# An antibody Fv against a Fusobacterium peptidase S26 protein

The target is a peptidase S26 domain-containing protein from Fusobacterium, possibly just one domain: MKRRDMRKKYVWFLFLILVIGTLQYKSRDYTINITRSLPLGIYHLEEASDIQLGDIVQFQLEKEKMDFLYDREYLPRIADTLLKIVAADSTNSEKIRIQNNSIFPILYIGNHNWGPILPADSKNRVVPQISLEEMKPKEGEYLLLSPVARSFDGRYWGSISKEKILKKATPILIF

The starting Fv is: VH: DVQLQESGPSLVKPSQTLSLTCSVTGDSISSRSWSWIRKFPGNRLEYMGYVTQSGSAIYNPSLKSRISITRDTSKNQYYLDLNSVTTEDTATYYCANGGLRYWGQGTLVTVSA VL: DIVLTQSPATLSVTPGNSVSLSCRASQSVIAFLHWYQQKSHESPRLLIKAFGIQMSGIPSRFSGSGSGTDFTLSINSVETEDFGMYFCQQTLNFPYTFGGGTKLEIK

Co-folded model of the target and the binder:
């Protein structure tokens, strides 16, 4: 093997190692959303150290609540995390209100319509109901919602501790 | 209190690299993502890209291989490099945090022969 | 890229009157739509972030509404300090594009 051919193969080998290493490193920074509570697509993940209202967050619930999601088929068993929007924290908790002038109560936060609070899912199974007080986030808590009308989110399980937040997500490529 | 300030040349010749620095005070640059935005003559704004908390960068496809956004956490600074500039890159350049709550004052960069 | 079309391009108003500024997206942005104010020789100022969330320190006369493709920034009882440029921005799909702006000026 000639010196130039040896050097060329060595350069390609180093390039391949770099590409593989870059892909492995970058795959930890991305997730694919396969649930319909947010747009299907690729989301960029970053550390949850600066969570603001309106951010999309990746999180887990307690085992009991996660099991409920799996048993109801609200979450596929291959998914171990959820994506929802930070709709409220302690700074806007008093802006959370329920409007009762339609067939179902409508959840508002300020002027934004987050959709109905439904008594049953699409298979007519009863869904958990909670009080407005249980929805209102205290210091260090978030109310996590999706804009989809049938989203099973914080309108049914309440606010959650910020300790449950794993990553902040940002949409990159929406299908 | 988070403050950002752009610095760099106000005049760059065509085909050269435009290089800007954003100096951040009142917060660590490793605690959030940081953006570059530019405003063209005629009030058109363009989101150029951002660098994440991990140091990865995401770029507007319109700028493709011409743009690089990097950071130096020891200096609490992040940088914009825009290669192969033309007169169409004449704009006011702003640094900002990822949520665009905190902005620098902006710096006008003119690309002229 | 998602195109945001703002109208009108210029809006003349007498202080004390109320106005509405329009932003229309080329496809649904759900409610990932933000509003900025920029006065002469100043940096943009975030007024309303996604989902109609008003930023701290922004006067209550500013409010945002809409979802999907049609969005409105409302200014009740315009004050003299409100004159300047207003931009919308979407953050649903990268690149996070801005509208062309509406100039709010004294009548």
């Amino acid at each position: 093997m000639k010196r130039r051919d040896m050097r060329k193969k060595y350069v390609w080998f180093l390039f391949l190692i770099l590409v593989i290493g870059t892909l492995q490193y970058k795959s930890r920074d991305y997730t694919i959303n396969i649930t319909r509570s947010l747009p299907l697509g690729i989301y960029h993940l970053e550390e949850a150290s600066d969570i603001q209202l309106g951010d999309i967050v990746q999180f887990q619930l307690e085992k009991e609540k996660m099991d409920f999601l799996y048993d109801r088929e609200y979450l596929p068993r291959i998914a171990d995390t959820l994506l929802k929007i930070v709709a409220a924290d302690s700074t806007n908790s008093e802006k959370i209100r329920i409007q009762n002038n339609s067939i179902f109560p409508i959840l508002y936060i300020g002027n934004h319509n987050w959709g109905p609070i439904l008594p049953a899912d699409s298979k007519n199974r009863v869904v958990p109901q909670i009080s407005l007080e249980e929805m209102k986030p205290k210091e260090g808590e978030y109310l996590l919602l999706s804009p989809v009308a049938r989203s099973f989110d914080g309108r049914y399980w309440g606010s959650i501790s910020k300790e449950k937040i794993l990553k902040k997500a940002t949409p990159i490529l929406i299908f | 209190d988070v403050q950002l300030q752009e610095s760099g040349p106000s005049l760059v010749k065509p085909s050269q690299t435009l290089s800007l620095t954003c100096s951040v005070t009142g917060d660590s640059i490793s605690s959030r993502s940081w953006s570059w935005i530019r405003k063209f003559p005629g009030n058109r704004l363009e989101y150029m890209g951002y660098v994440t908390q991990s140091g990865s960068a995401i770029y507007n496809p319109s700028l493709k291989s011409r743009i690089s956004i990097t950071r130096d956490t020891s200096k609490n600074q992040y940088y914009l490099d825009l290669n192969s500039v033309t007169t169409e890159d004449t704009a006011t350049y702003y640094c900002a945090n990822g949520g665009l709550r905190y902005w620098g004052q902006g710096t006008l960069v003119t690309v002229s022969a | 890229d998602i195109v945001l079309t703002q109208s009108p391009a210029t809006l003349s108003v007498t202080p004390g009157n109320s106005v509405s500024l329009s932003c229309r997206a080329s496809q649904s942005v759900i409610a990932f739509l933000h509003w900025y104010q920029q006065k002469s020789h100043e940096s943009p100022r975030l007024l309303i972030k996604a989902f109609g969330i008003q930023m701290s320190g922004i006067p209550s006369r500013f409010s945002g509404s809409g979802s999907g493709t049609d969005f409105t920034l409302s200014i009740n009882s315009v004050e003299t300090e409100d004159f300047g440029m207003y931009f919308c921005q979407q953050t649903l799909n990268f690149p996070y594009t801005f509208g062309g702006g509406t100039k709010l000026e004294i009548k």

Binder residues carry H: or L: for heavy or light chain and are numbered sequentially, not by an antibody scheme; target residues have no prefix. The heavy chain faces a polar, acidic stretch from His44 to Asp50. The light chain covers a largely hydrophobic surface including Leu53, Ile85, Trp114 and the strand from Thr170 to Ile174. All structures and binding outcomes here come from computation, and none has been measured.

## The acidic stretch and neighbouring surfaces

H:Arg32Asn + H:Ser33Trp scores below the starting design. The tryptophan hydrogen-bonds to Glu46 and lies against Thr170, but the arginine's salt bridge to Asp50 goes, as does the H:Ser31 hydrogen bond to Ser49. The gains apparently do not cover the losses.

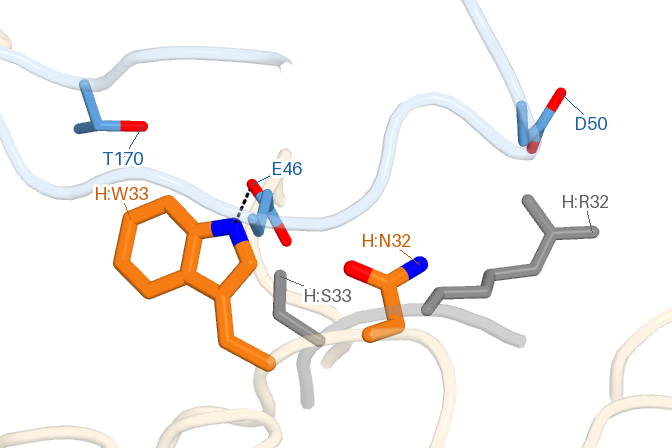
H:Arg32Asn + H:Ser33Trp near Glu46, Asp50 and Thr170, with old side chains gray, new ones orange and target residues blue. These views use one predicted model apiece and draw its polar contacts as dashes; some don't hold up in repeat predictions, and the text doesn't count them.

H:Ser31Asn + H:Thr52Ile + H:Ser56Lys + L:Phe94Ile is less likely to bind, by the model. H:Asn31 keeps the Ser49 bond, L:Ile94 still meets Ile172, and H:Ile52 adds Asp29 to its His44 contact. H:Lys56 finds no steady partner. These contacts do not clearly explain the drop.

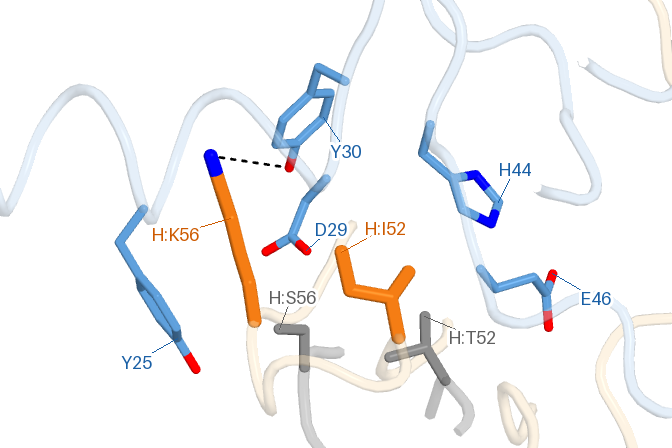
H:Thr52Ile and H:Ser56Lys with Tyr25, Asp29, Tyr30, His44 and Glu46.

H:Gln53Arg + L:Thr91Asn scores far below the start. The arginine keeps the bond to the Glu47 backbone and adds Glu46 and Ser49, while L:91 still only grazes Pro171. However, H:Ser31 loses Ser49 and H:Arg32 stops packing against Asp50, so the longer side chain may be crowding CDR-H1.

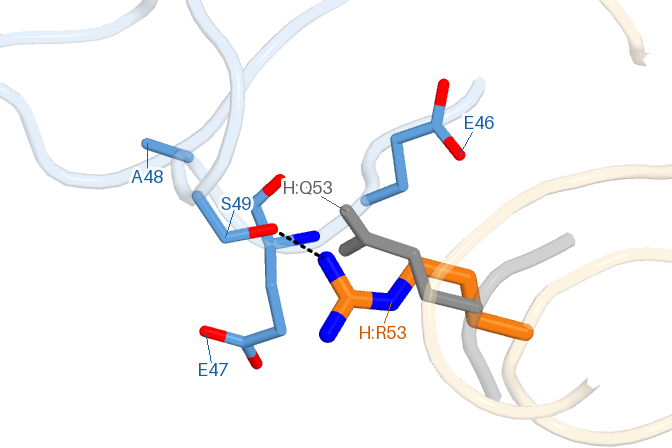
H:Gln53Arg beside Glu46, Glu47, Ala48 and Ser49.

H:Ser31His + L:Phe51Leu + L:Leu92Val + L:Asn93Phe is much less likely to bind, by the model. H:31 switches from Ser49 to Glu47, and both CDR-L3 positions retain Ile174. The conspicuous loss is in CDR-L2: the phenylalanine touches Ile85, His112, Trp114 and Pro147, whereas leucine just brushes His112. That patch probably needs the broad ring, though the mutation is not isolated.

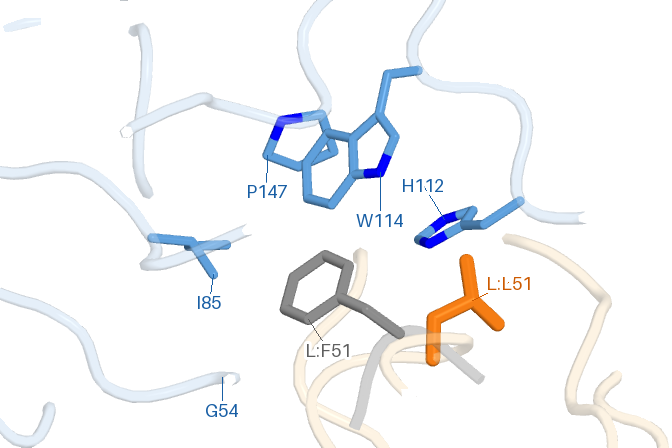
L:Phe51Leu among Gly54, Ile85, His112, Trp114 and Pro147.

The candidate L:Ile30Pro + L:Phe94Met also scores below the start. Proline gives up the isoleucine's contacts with Pro39 and Pro147, and methionine hardly reaches Ile172. Thinner hydrophobic packing is the likely cost.

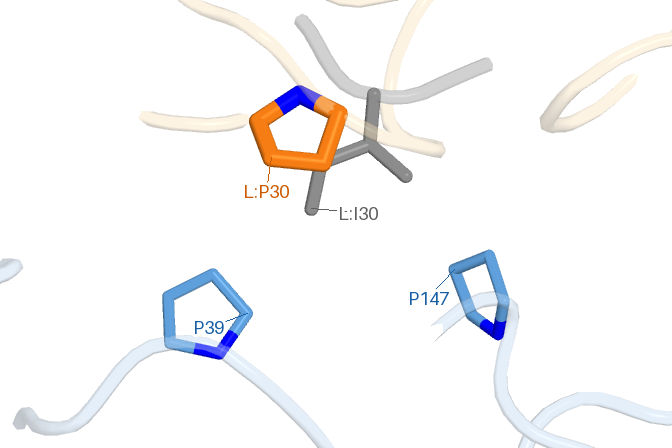
L:Ile30Pro opposite Pro39 and Pro147.

H:Ser31Gly alone makes binding less likely, by the model. Its backbone bonds to Glu47 instead of Ser49, H:Arg32 loses Asp50, and H:Gln53 no longer rests on Glu47. Glycine's flexibility may let CDR-H1 settle differently, at its neighbours' expense.

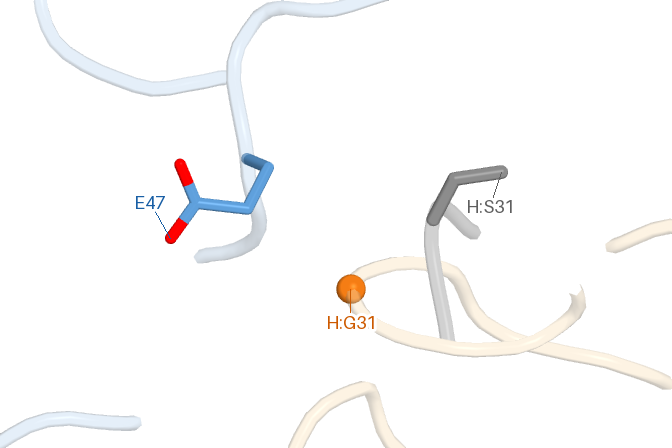
H:Ser31Gly near Glu47, with the old binder laid onto the new pose.

## The C-terminal strand and the Leu53 edge

H:Tyr50Phe + H:Ser56Ala + L:Leu92Glu + L:Tyr96Thr scores far below the start, and the model cannot place it confidently, so its contacts are unknown. The two heavy-chain residues had only marginal contacts. More plausibly harmful are putting a charge where leucine meets Ile174 and removing the tyrosine that covers Thr170 and bonds to the Pro171 backbone.

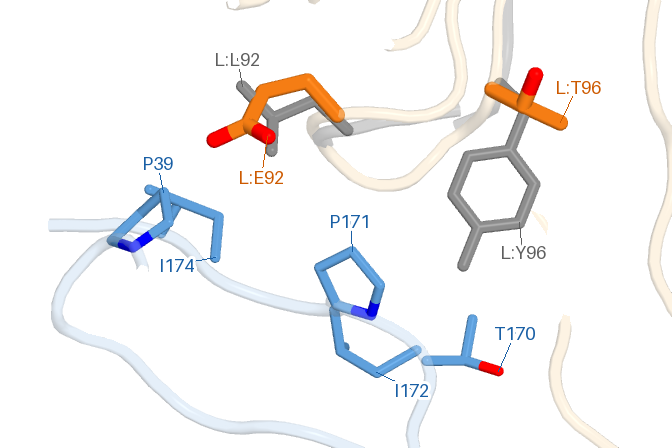
L:Leu92Glu and L:Tyr96Thr near Pro39, Thr170, Pro171, Ile172 and Ile174, with the variant laid onto the earlier design's pose.

With L:Lys49Met + L:Ile53Val, binding is far less likely, by the model. Valine keeps Leu53 and adds Gly54 and Trp114, but methionine cannot replace the framework lysine's hydrogen bond to the Leu53 backbone. The Fv moves, and CDR-H1 loses its Ser49 bond and Asp50 packing. The lysine may help position the whole binder.

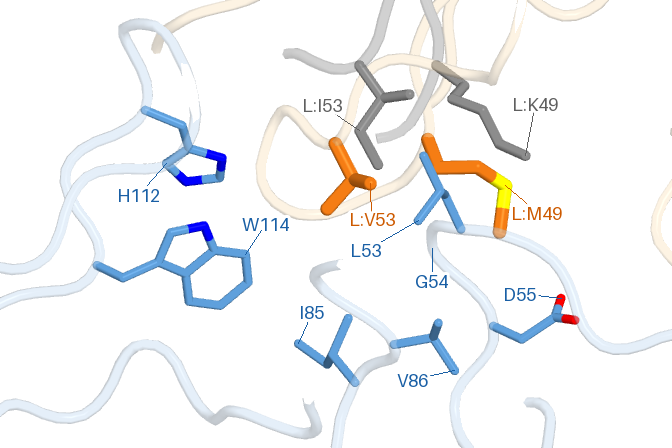
L:Lys49Met and L:Ile53Val with Leu53, Gly54, Asp55, Ile85, Val86, His112 and Trp114.

H:Ala57Thr + L:Val29Ile + L:Thr91Ser + L:Asn93Leu scores above the start and becomes the best design so far. Only L:93 steadily touches the target, and leucine is a more natural partner for Ile174 than asparagine. It may account for the gain, but the other three could act indirectly. The gain comes despite lost heavy-chain contacts with His44, Glu47 and Ser49.

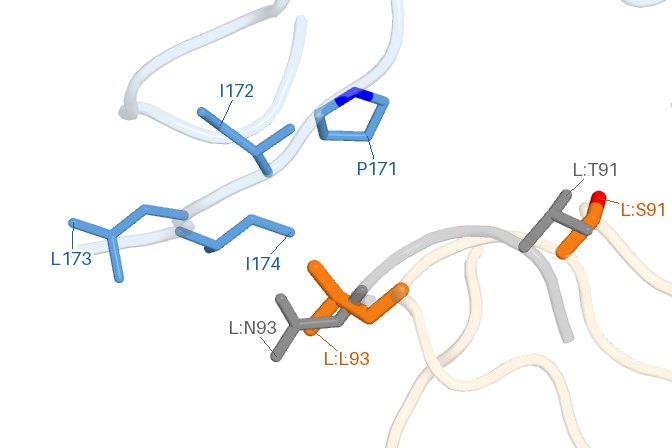
L:Asn93Leu and L:Thr91Ser along Pro171, Ile172, Leu173 and Ile174.

On that background, H:Arg32Asn + L:Leu92Lys is much less likely to bind, by the model. The Asp50 salt bridge goes, and a charged residue now lies against Ile174. The Fv repositions, with L:Ile30 losing Pro147 and L:Phe32 losing Ile56. As with glutamate, charge at L:92 looks ill suited, although neither is tested alone.

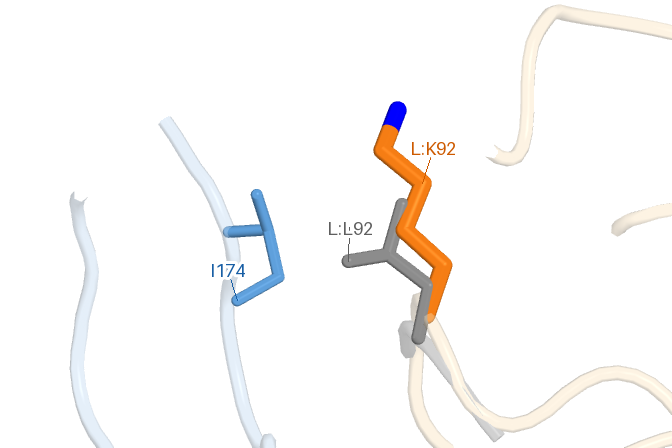
L:Leu92Lys at Ile174, with the old binder laid onto the new pose.

L:Tyr96Trp scores above the best design so far and is kept. The tyrosine by now only skims Thr170, while the larger indole sits firmly against it. H:Tyr50 also gains a hydrogen bond to His44, H:Thr52 meets Glu46, and H:Gln53 meets Glu47. Filling this space seems to seat the heavy chain better too.

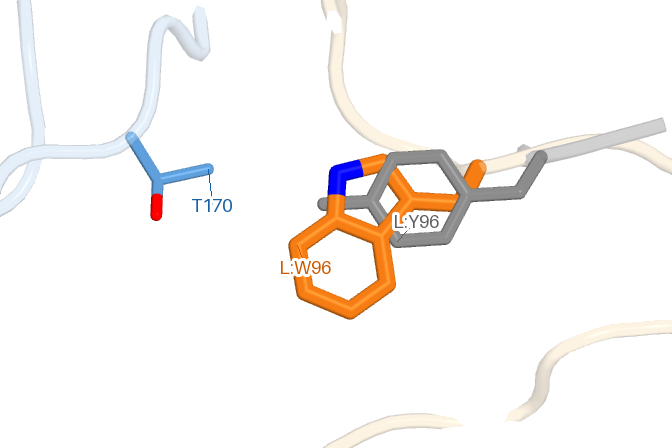
L:Tyr96Trp against Thr170.

L:Ile30Val + L:Leu93Tyr scores about level with the tryptophan design and is not kept. Valine retains Pro147 but loses Pro39. L:Leu93 at this stage spans Pro171 to Ile174, whereas tyrosine reaches only Ile174. New contacts, including L:Leu92 with Pro39 and H:Ile58 with Ile172, may compensate.

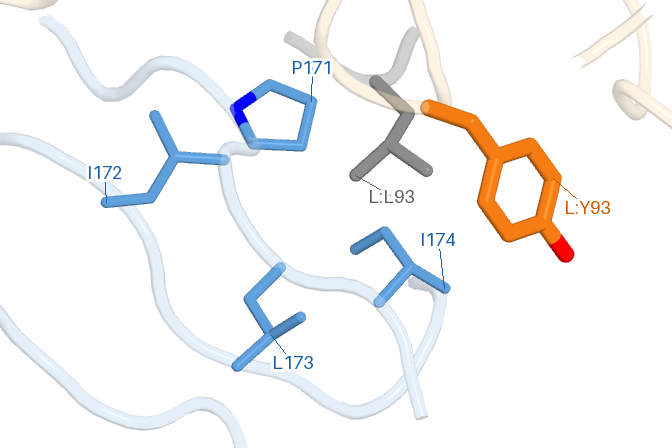
L:Leu93Tyr beside Pro171, Ile172, Leu173 and Ile174.

## Around His44, Glu46 and Asp50

H:Ile58Leu + H:Gly98Lys is more likely to bind, by the model, and both mutations are carried forward. Leucine keeps His44 and trades Tyr30 for Ile172, which L:Phe94 releases. In CDR-H3, where glycine made no lasting contact, lysine forms a salt bridge with Glu46 and a hydrogen bond to Thr170. Linking the acidic stretch to the strand is an attractive explanation, but the leucine may contribute.

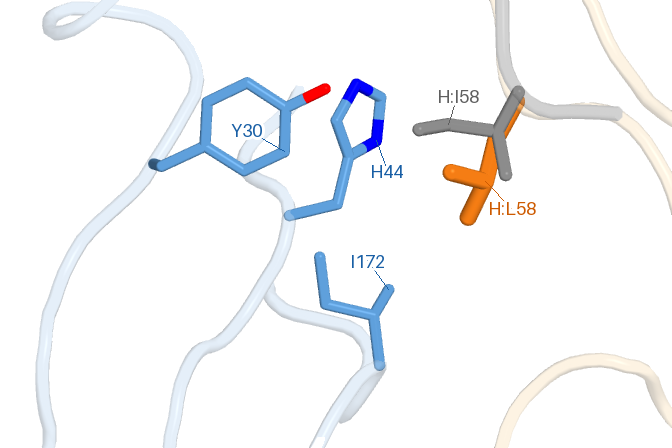
H:Ile58Leu with Tyr30, His44 and Ile172.

H:Gln53Thr + H:Leu58Tyr + L:Lys49Ala + L:Leu93Phe scores far below this new design. Threonine loses the glutamine's Ser49 bond, tyrosine loses Ile172, alanine loses the Leu53 backbone bond, and phenylalanine leaves the strand. The Fv sits differently and H:Tyr50 lets go of His44. With four positions weakened together, none can be singled out.

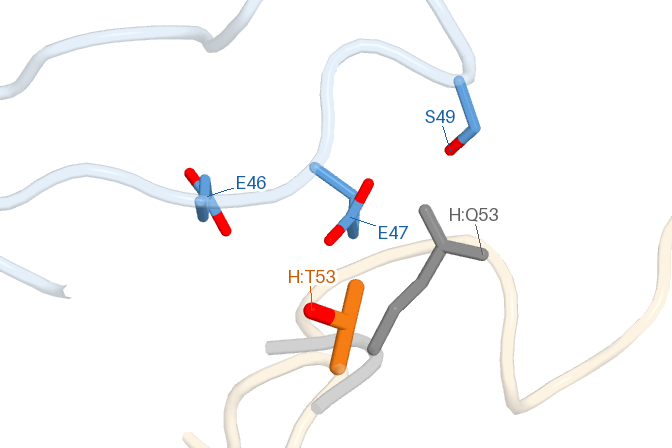
H:Gln53Thr near Glu46, Glu47 and Ser49.

H:Arg32Ile scores about the same as the best design so far, and the arginine stays. Isoleucine still rests against Asp50 but forms no salt bridge. On this background the charge therefore appears dispensable. The two earlier asparagine candidates lost Asp50 altogether and carried other mutations, so they do not show that it was needed.

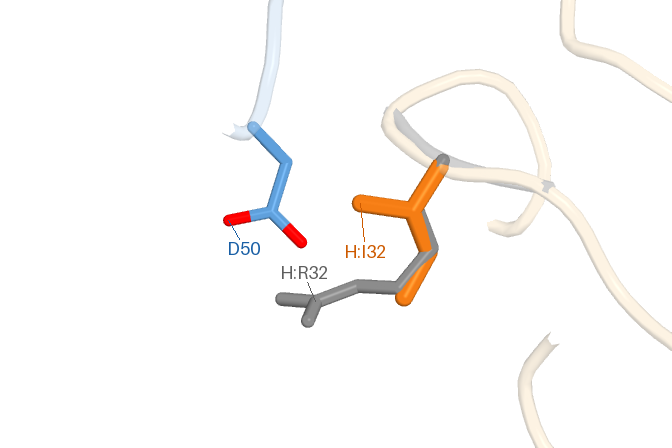
H:Arg32Ile next to Asp50.

## What the target wants

The overall best design carries H:Ala57Thr + H:Ile58Leu + H:Gly98Lys + L:Val29Ile + L:Thr91Ser + L:Asn93Leu + L:Tyr96Trp. It scores far above the start, with a confidently predicted interface.

Its sequence is: VH: DVQLQESGPSLVKPSQTLSLTCSVTGDSISSRSWSWIRKFPGNRLEYMGYVTQSGSTLYNPSLKSRISITRDTSKNQYYLDLNSVTTEDTATYYCANKGLRYWGQGTLVTVSA VL: DIVLTQSPATLSVTPGNSVSLSCRASQSIIAFLHWYQQKSHESPRLLIKAFGIQMSGIPSRFSGSGSGTDFTLSINSVETEDFGMYFCQQSLLFPWTFGGGTKLEIK

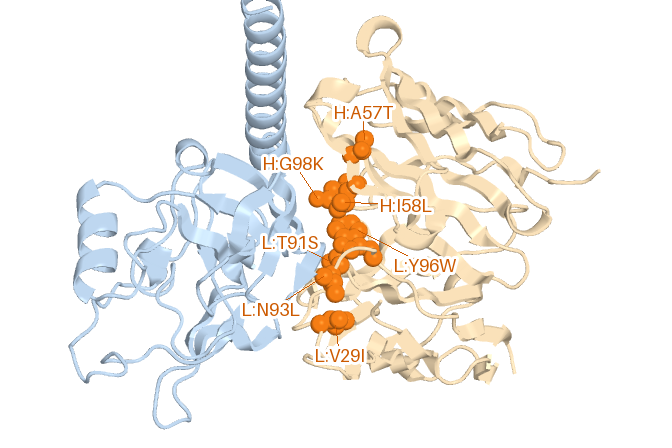
The final complex, with the target pale blue, the binder pale orange and side chains that differ from the start as orange spheres.

The predictions favor hydrophobic cover along the C-terminal strand: leucines at L:92 and L:93 and, most clearly, tryptophan at L:96 over Thr170. They also favor keeping an aromatic ring at L:51 against Ile85, His112 and Trp114, a branched aliphatic residue at L:30, and L:Lys49 to bond the Leu53 backbone.

On the polar side, they favor H:Lys98 at Glu46 together with H:Leu58 between His44 and Ile172, supported by hydrogen bonds from H:Ser31, H:Tyr50 and H:Gln53. At H:32, either arginine or isoleucine serves against Asp50.

Glycine at H:31 is predicted to hurt by itself. Charge at L:92, proline at L:30, a smaller residue at L:51 and replacement of L:Lys49 also look worth avoiding, though each is seen only alongside other mutations.